The starting design was a 65-residue minibinder that laid two helices against an acetyltransferase of the GNAT family. Every structure and every effect on binding described here was computed rather than measured.

The target sequence: MFTVSTDPARLDVALIHQYLSQQSYWGLGMPLETLERALANSLCFGLYGPDGRQAAFARVVTDRATFAWLCDVFVLPEYQGRGLGKQLVETVMAHPDLLGVRRFMLATLDAHSLYRRFGFQDLPTPERFLEIKKQNPYGVPTGN

The starting binder: SPYDNLAEALAEAKRLHDILVRLLAKIPDKESPRAKRTKRAIAFYARLIKEIKEEMAKEWKRENQ

The predicted pose of the binder on its target:
Amino acid sequence: MFTVSTDPARLDVALIHQYLSQQSYWGLGMPLETLERALANSLCFGLYGPDGRQAAFARVVTDRATFAWLCDVFVLPEYQGRGLGKQLVETVMAHPDLLGVRRFMLATLDAHSLYRRFGFQDLPTPERFLEIKKQNPYGVPTGN
Amino acid sequence: SPYDNLAEALAEAKRLHDILVRLLAKIPDKESPRAKRTKRAIAFYARLIKEIKEEMAKEWKRENQ
Repeated sequence: MFTVSTDPARLDVALIHQYLSQQSYWGLGMPLETLERALANSLCFGLYGPDGRQAAFARVVTDRATFAWLCDVFVLPEYQGRGLGKQLVETVMAHPDLLGVRRFMLATLDAHSLYRRFGFQDLPTPERFLEIKKQNPYGVPTGN
Repeated sequence: SPYDNLAEALAEAKRLHDILVRLLAKIPDKESPRAKRTKRAIAFYARLIKEIKEEMAKEWKRENQ
């Protein structure tokens, strides 16, 4: 049986860092110190197998009152295809600190159908949202 | 151990379930969207608690047989 925990002490920080910095498109080259700071200031969800190994991760940037941003969601490749992504998001959406927020946001390239099952929808007025986005924030070579 | 990992998960699920029950009690309109979301979360943790207890029983038998 796989279980979800928000206990920061259970997080496999090396595993999370390796995945985000080496495999994720959005976190490529992320320094360990940046990740550690992000983990310390977020509500983090680890998904663990019966042997205690971490299989999945999700992070919520939140004040636990008015706003939540779901990000850094992944299931390790060897654990994919088992419904663990759905289990993880179910647990996120059931957390008491997140039920009362006025706005719960995320961005995804390819998992829209998963999140729509939990009530997420396209922004009705996307032009109301503005960002400052740093190009290549972690200095990853862009290839030659 | 597998059993100890399940016991920790059970303790967390029970704590969150209790928080949610108290939150629901404070919502005046039990048919509001907030109440409905809270009821759904309570049901989620109630099922999870049952499942963890069943799995702990299986793990106990495996380790003591």

The middle of the interface was largely nonpolar. From the binder's first helix, L16, I19 and L20 gathered around target P96. From the second, A41, F44 and Y45 covered target A94, with the F44 ring extending over E90 and T91. On one flank, binder R37 hydrogen bonded to the backbone of target L99. On the other, binder L6, I52 and E55 lay against the target's N-terminal M1, binder A9 rested on target T3, and binder E12 hydrogen bonded to target T6. This design was the first template, meaning the best design so far, on which substitutions were made and against which they were judged.

What happened with I19M and F44N was that predicted binding fell steeply. Binder I19 had rested on target P96 and F44 had spanned target E90, T91 and A94, but the variant could not be placed reliably. A small polar amide seemed a poor replacement for a ring covering a turn of helix, although the flexible methionine may also have contributed.

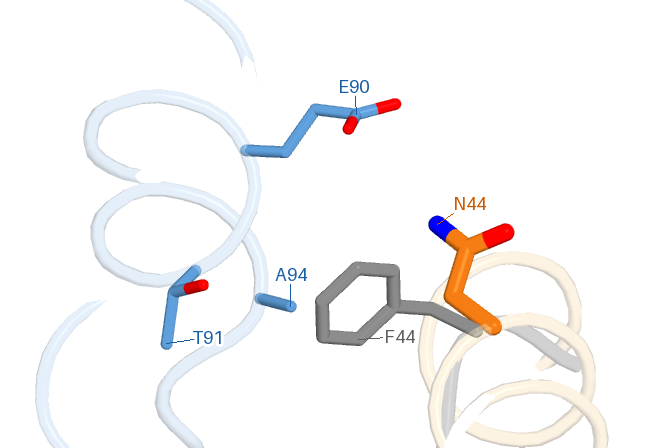
F44N laid onto the template's pose, with the old side chain in gray, the new one in orange, and target E90, T91 and A94 in blue. Dashes in these pictures mark polar contacts in a single prediction; the text follows the consensus of the predictions, so the two can differ.

A design carrying L48F and E55G was predicted to bind far more loosely than the template. Both positions faced target M1 from the second helix, L48 only grazing it and E55 lying against it. No trustworthy complex emerged. Glycine removes the side chain and tends to destabilize a helix, while phenylalanine adds bulk, so either could have been responsible.

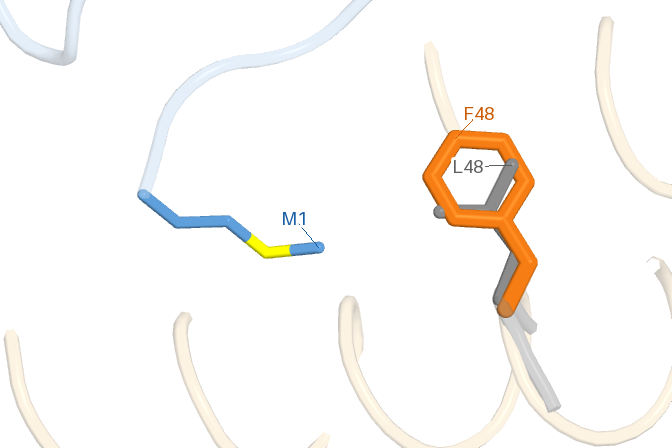
L48F superimposed on the template's pose, beside target M1.

Next came E12M with L23A, which greatly diminished predicted binding. Binder E12 had hydrogen bonded to target T6, and L23 had sat at the fringe of target P96. The variant's position was uncertain, but methionine could hardly have reproduced the carboxylate's hydrogen bond, and alanine would have thinned the nonpolar face of the first helix.

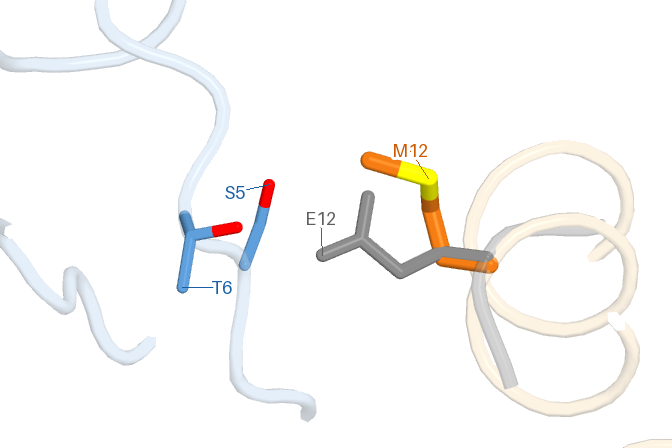
E12M laid onto the template's pose, near target S5 and T6.

According to the prediction, the design with L6V and L16F bound about as well as the template, which was retained. The shorter valine lost the contact with target M1, while the phenylalanine kept target P96 and reached H95 too. Binder N5 also gained a hydrogen bond to target R10. Gains and losses may have cancelled, or each may have mattered little.

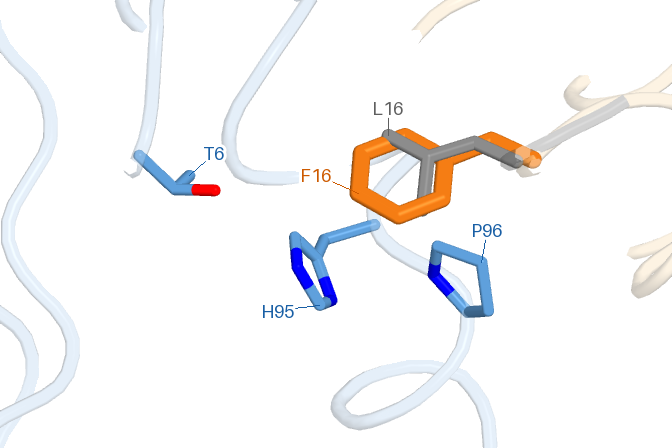
L16F with target T6, H95 and P96.

The E51D substitution was essentially neutral for computed binding and was not kept. Glutamate at this second-helix position had only brushed target M1, and aspartate did the same. Shortening a peripheral side chain while preserving its charge apparently changed little for the target.

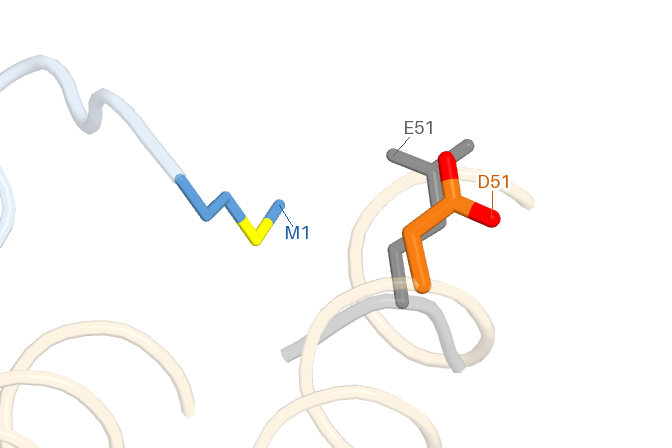
E51D beside target M1.

With N5Q and L6R, predicted binding stayed about where it was, and the template stood. Binder N5 had skimmed target R10 and the loop from P50 to G52, and glutamine made similarly faint contacts. Arginine replaced the leucine's packing on target M1 with glancing approaches to M1 and P50. Together with the valine design, this suggested that the L6 contact was dispensable.

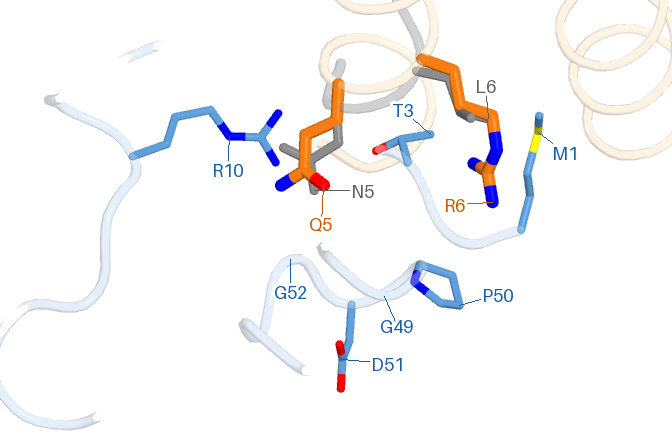
N5Q and L6R with target M1, T3, R10 and the loop from G49 to G52.

The binder bearing L20E and F44H came out far weaker than the template in the prediction. Its original leucine had lain against target P96 and its phenylalanine across E90, T91 and A94, and the variant had no well-defined placement. Both substitutions brought polarity into the central patch, where stripping water from a carboxylate or an imidazole would probably be costly. Their separate effects could not be told apart.

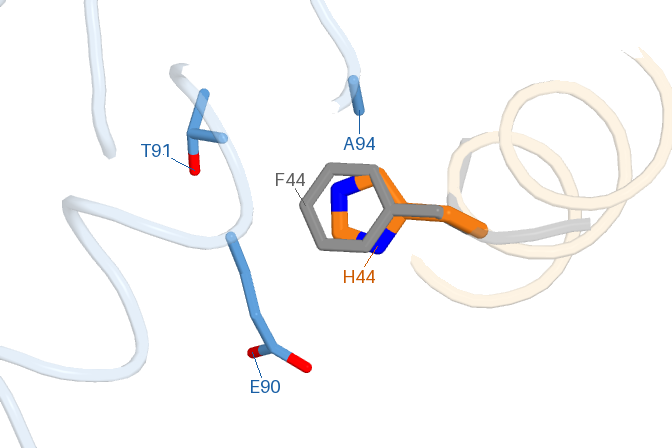
F44H superimposed on the template's pose, with target E90, T91 and A94.

L20Y was then examined alone, and modelled binding was sharply reduced. The leucine's fit against target P96 gave way to a complex too uncertain to interpret. A single substitution at this first-helix position was therefore enough to upset the interface, perhaps because the long, rigid phenol did not fit a space suited to leucine.

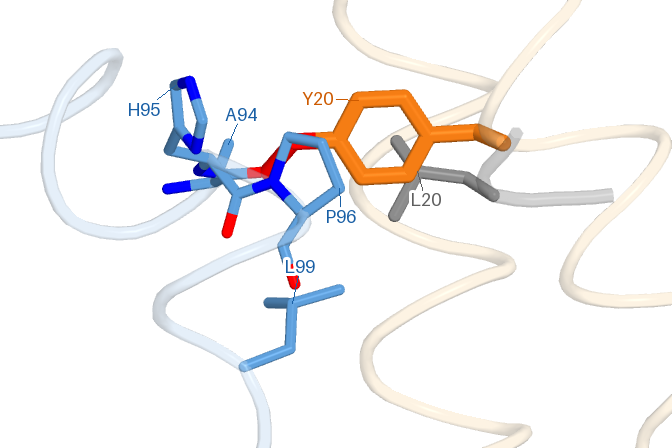
L20Y with target A94, H95, P96 and L99.

By the prediction, the L23I variant bound much like the template, and it was not carried forward. Leucine and isoleucine both made only marginal contact with target P96. At this edge of the patch, moving the branch point of an equally large nonpolar side chain seemed to matter little.

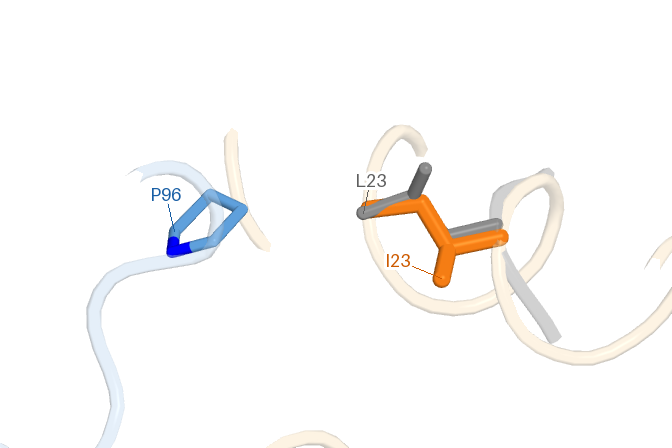
L23I beside target P96.

Combining L23I with A41L hurt predicted binding. Binder I23 grazed target P96 and L99, and L41 still met target A94 as alanine had. Binder R37 gained packing against target L99 and Y45 a hydrogen bond to the backbone of target A94, but F44 lost its hold on target E90 and T91. Since L23I alone had been neutral, A41L was the likelier cause. Its extra bulk may have propped the second helix away from the surface that F44 had covered.

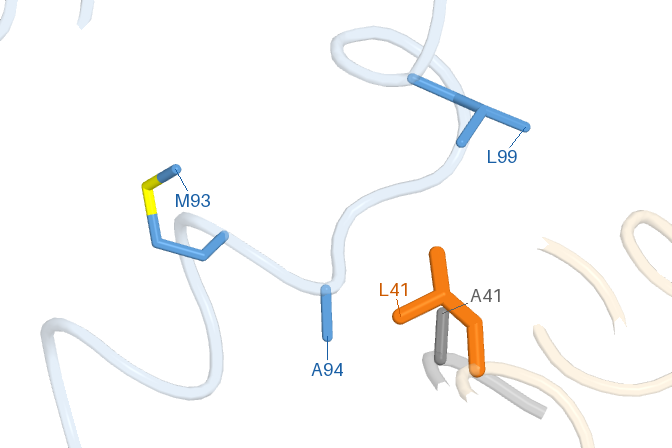
A41L with target M93, A94 and L99.

With A41W by itself, computed binding went down a long way. Alanine had sat directly against target A94, whereas the tryptophan variant found no convincing arrangement on the target. Two facing alanines let helices approach closely, and the simplest reading was that there was no room for an indole between them.

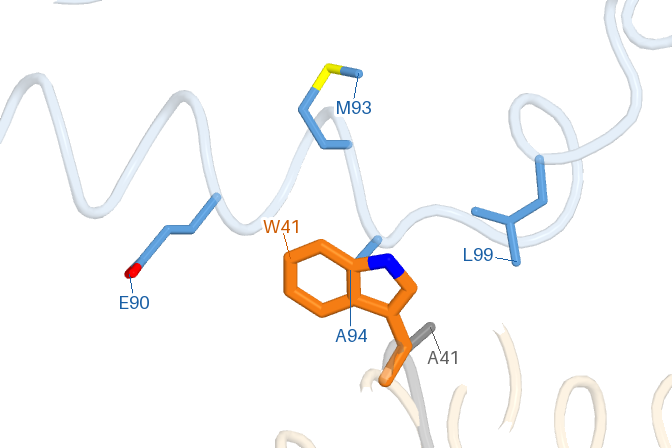
A41W with target E90, M93, A94 and L99.

The design with T38I and I52L was predicted to bind more tightly than the template. Binder I38 only brushed target L99, as threonine had, and L52 lay against target M1, as isoleucine had. Binder R37 actually lost its hydrogen bond to the backbone of target L99, so the contacts did not explain the gain. A more nonpolar neighbor for L99, or leucine's greater preference for a helix, might have helped, but neither substitution was tested alone. Both were carried forward in the new template.

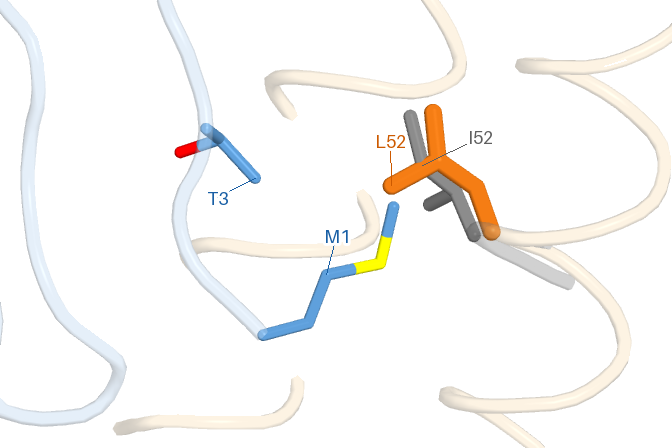
I52L with target M1 and T3.

On that background, L16I and Y45R were examined together, and predicted binding was severely diminished. Binder L16 had contacted target P96 and Y45 had covered target A94, but the variant's contacts could not be assigned with confidence. Arginine would have put a charge over a nonpolar spot, while isoleucine would have added a branch close to the helix backbone. Either might have disturbed the fit.

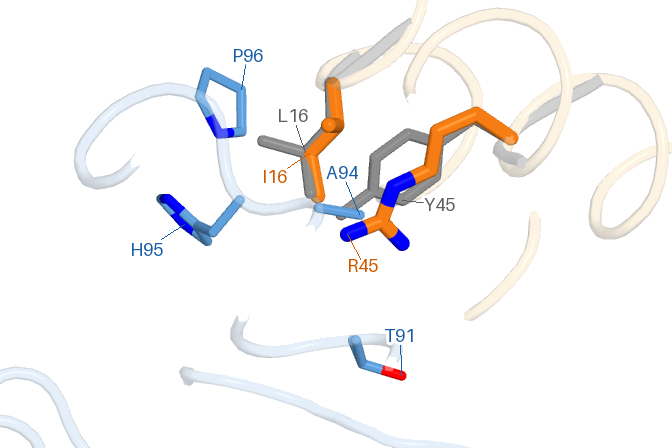
Y45R and L16I laid onto the template's pose, with target T91, A94, H95 and P96.

According to the prediction, the variant with I38H and F44L bound less well than the template. Histidine made fuller contact with target L99 than isoleucine had, while leucine kept target E90 and A94 but no longer reached T91. The loss recalled the A41L design and suggested that the breadth of the phenylalanine ring mattered, though a penalty from the histidine could not be excluded.

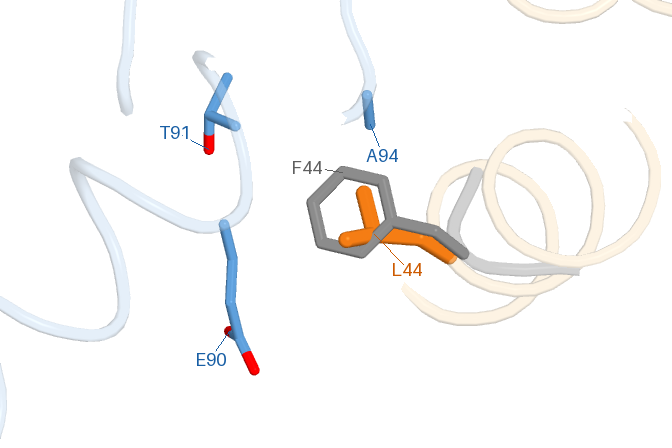
F44L with target E90, T91 and A94.

The pairing of E8M and A41S badly hurt modelled binding. Binder E8 had been just within reach of target R10, and A41 had been seated on target A94. The variant yielded no dependable binding geometry. Methionine removed a negative charge near the arginine, and serine, though small, brought a hydroxyl into a close nonpolar contact, so both were plausible causes.

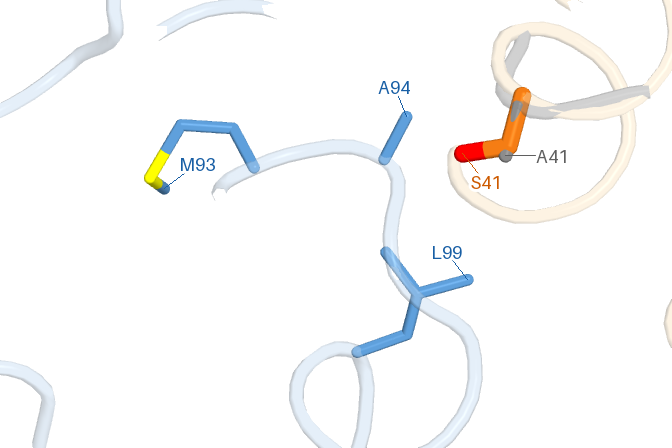
A41S superimposed on the template's pose, with target M93, A94 and L99.

What happened with L16N was that predicted binding went up. Asparagine still lay against target P96, as leucine had, and the contacts changed a helical turn away. There binder E12 gained packing on target S5 and hydrogen bonds to the backbone and side chain of target T6, the latter also seen in the starting design. The small polar amide may have let the first helix settle more favorably against this part of the target. This design became the template, with L16N joining T38I and I52L.

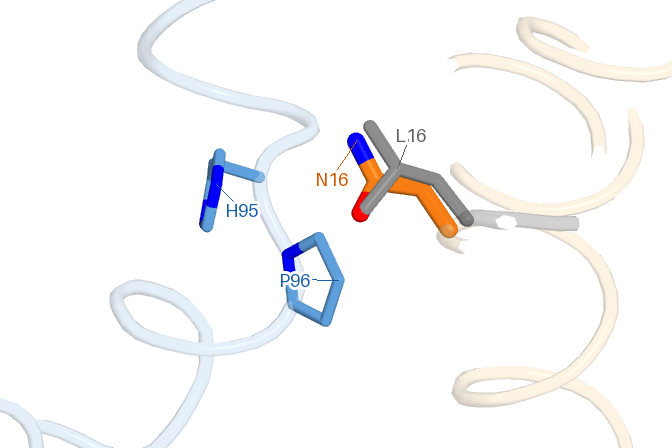
L16N with target H95 and P96.

The N16Y design was predicted to bind more loosely than this template and was set aside. Tyrosine kept target P96, added packing on H95, and hydrogen bonded to target T6 and H95, while binder R37 regained its bond to the backbone of target L99. However, binder E12 lost its packing on target S5. The ring may have crowded E12, although the contacts alone did not account well for the decline.

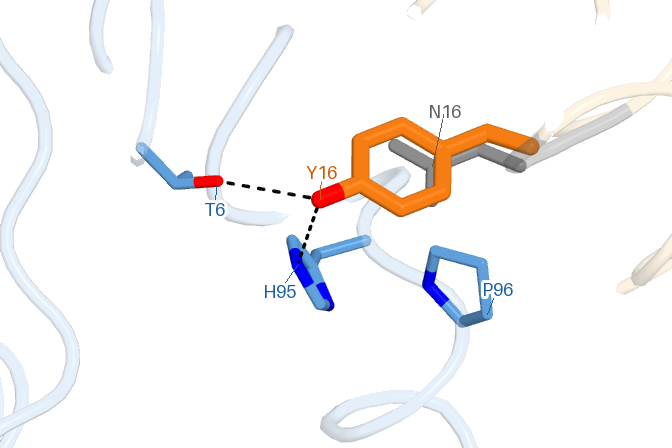
N16Y with target T6, H95 and P96.

The best design overall carried L16N, T38I and I52L. It was predicted to bind far better than the starting design, and its interface was modelled with confidence.

Its sequence: SPYDNLAEALAEAKRNHDILVRLLAKIPDKESPRAKRIKRAIAFYARLIKELKEEMAKEWKRENQ

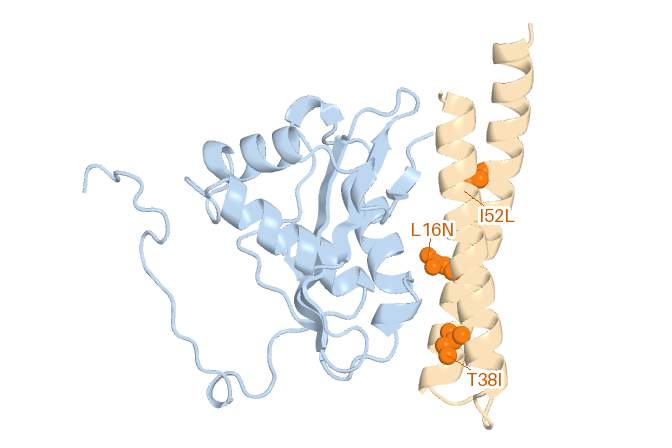
The whole final complex, with the target in pale blue, the binder in pale orange, and the side chains changed by L16N, T38I and I52L as orange spheres.

Taken together, the predictions favored a close-fitting nonpolar surface over target A94 and P96. On the binder, that meant aliphatic I19 and L20 against the proline, a minimal alanine at 41, and aromatic rings at 44 and 45, with F44 reaching across target E90 and T91. Beside this core they favored polar residues: asparagine at 16, E12 hydrogen bonding to target T6, and E8, which formed a salt bridge with target R10 in the final complex. Binder A9 covered target T3, and L52 and E55 held target M1, with leucine at 52 and isoleucine at 38 favored as a pair. Binder positions 5, 6 and 51 tolerated the changes tried, and 23 accepted isoleucine.

The clearest things to avoid were tyrosine at 20, extra bulk at 41, and tyrosine in place of N16. Designs that made the core more polar, shrank F44, or removed the glutamate at 8, 12 or 55 also lost predicted binding, although that evidence came only from paired substitutions. Additional contacts around the rim did not reliably help, and the predictions favored keeping the central packing intact with E12 seated against target S5 and T6.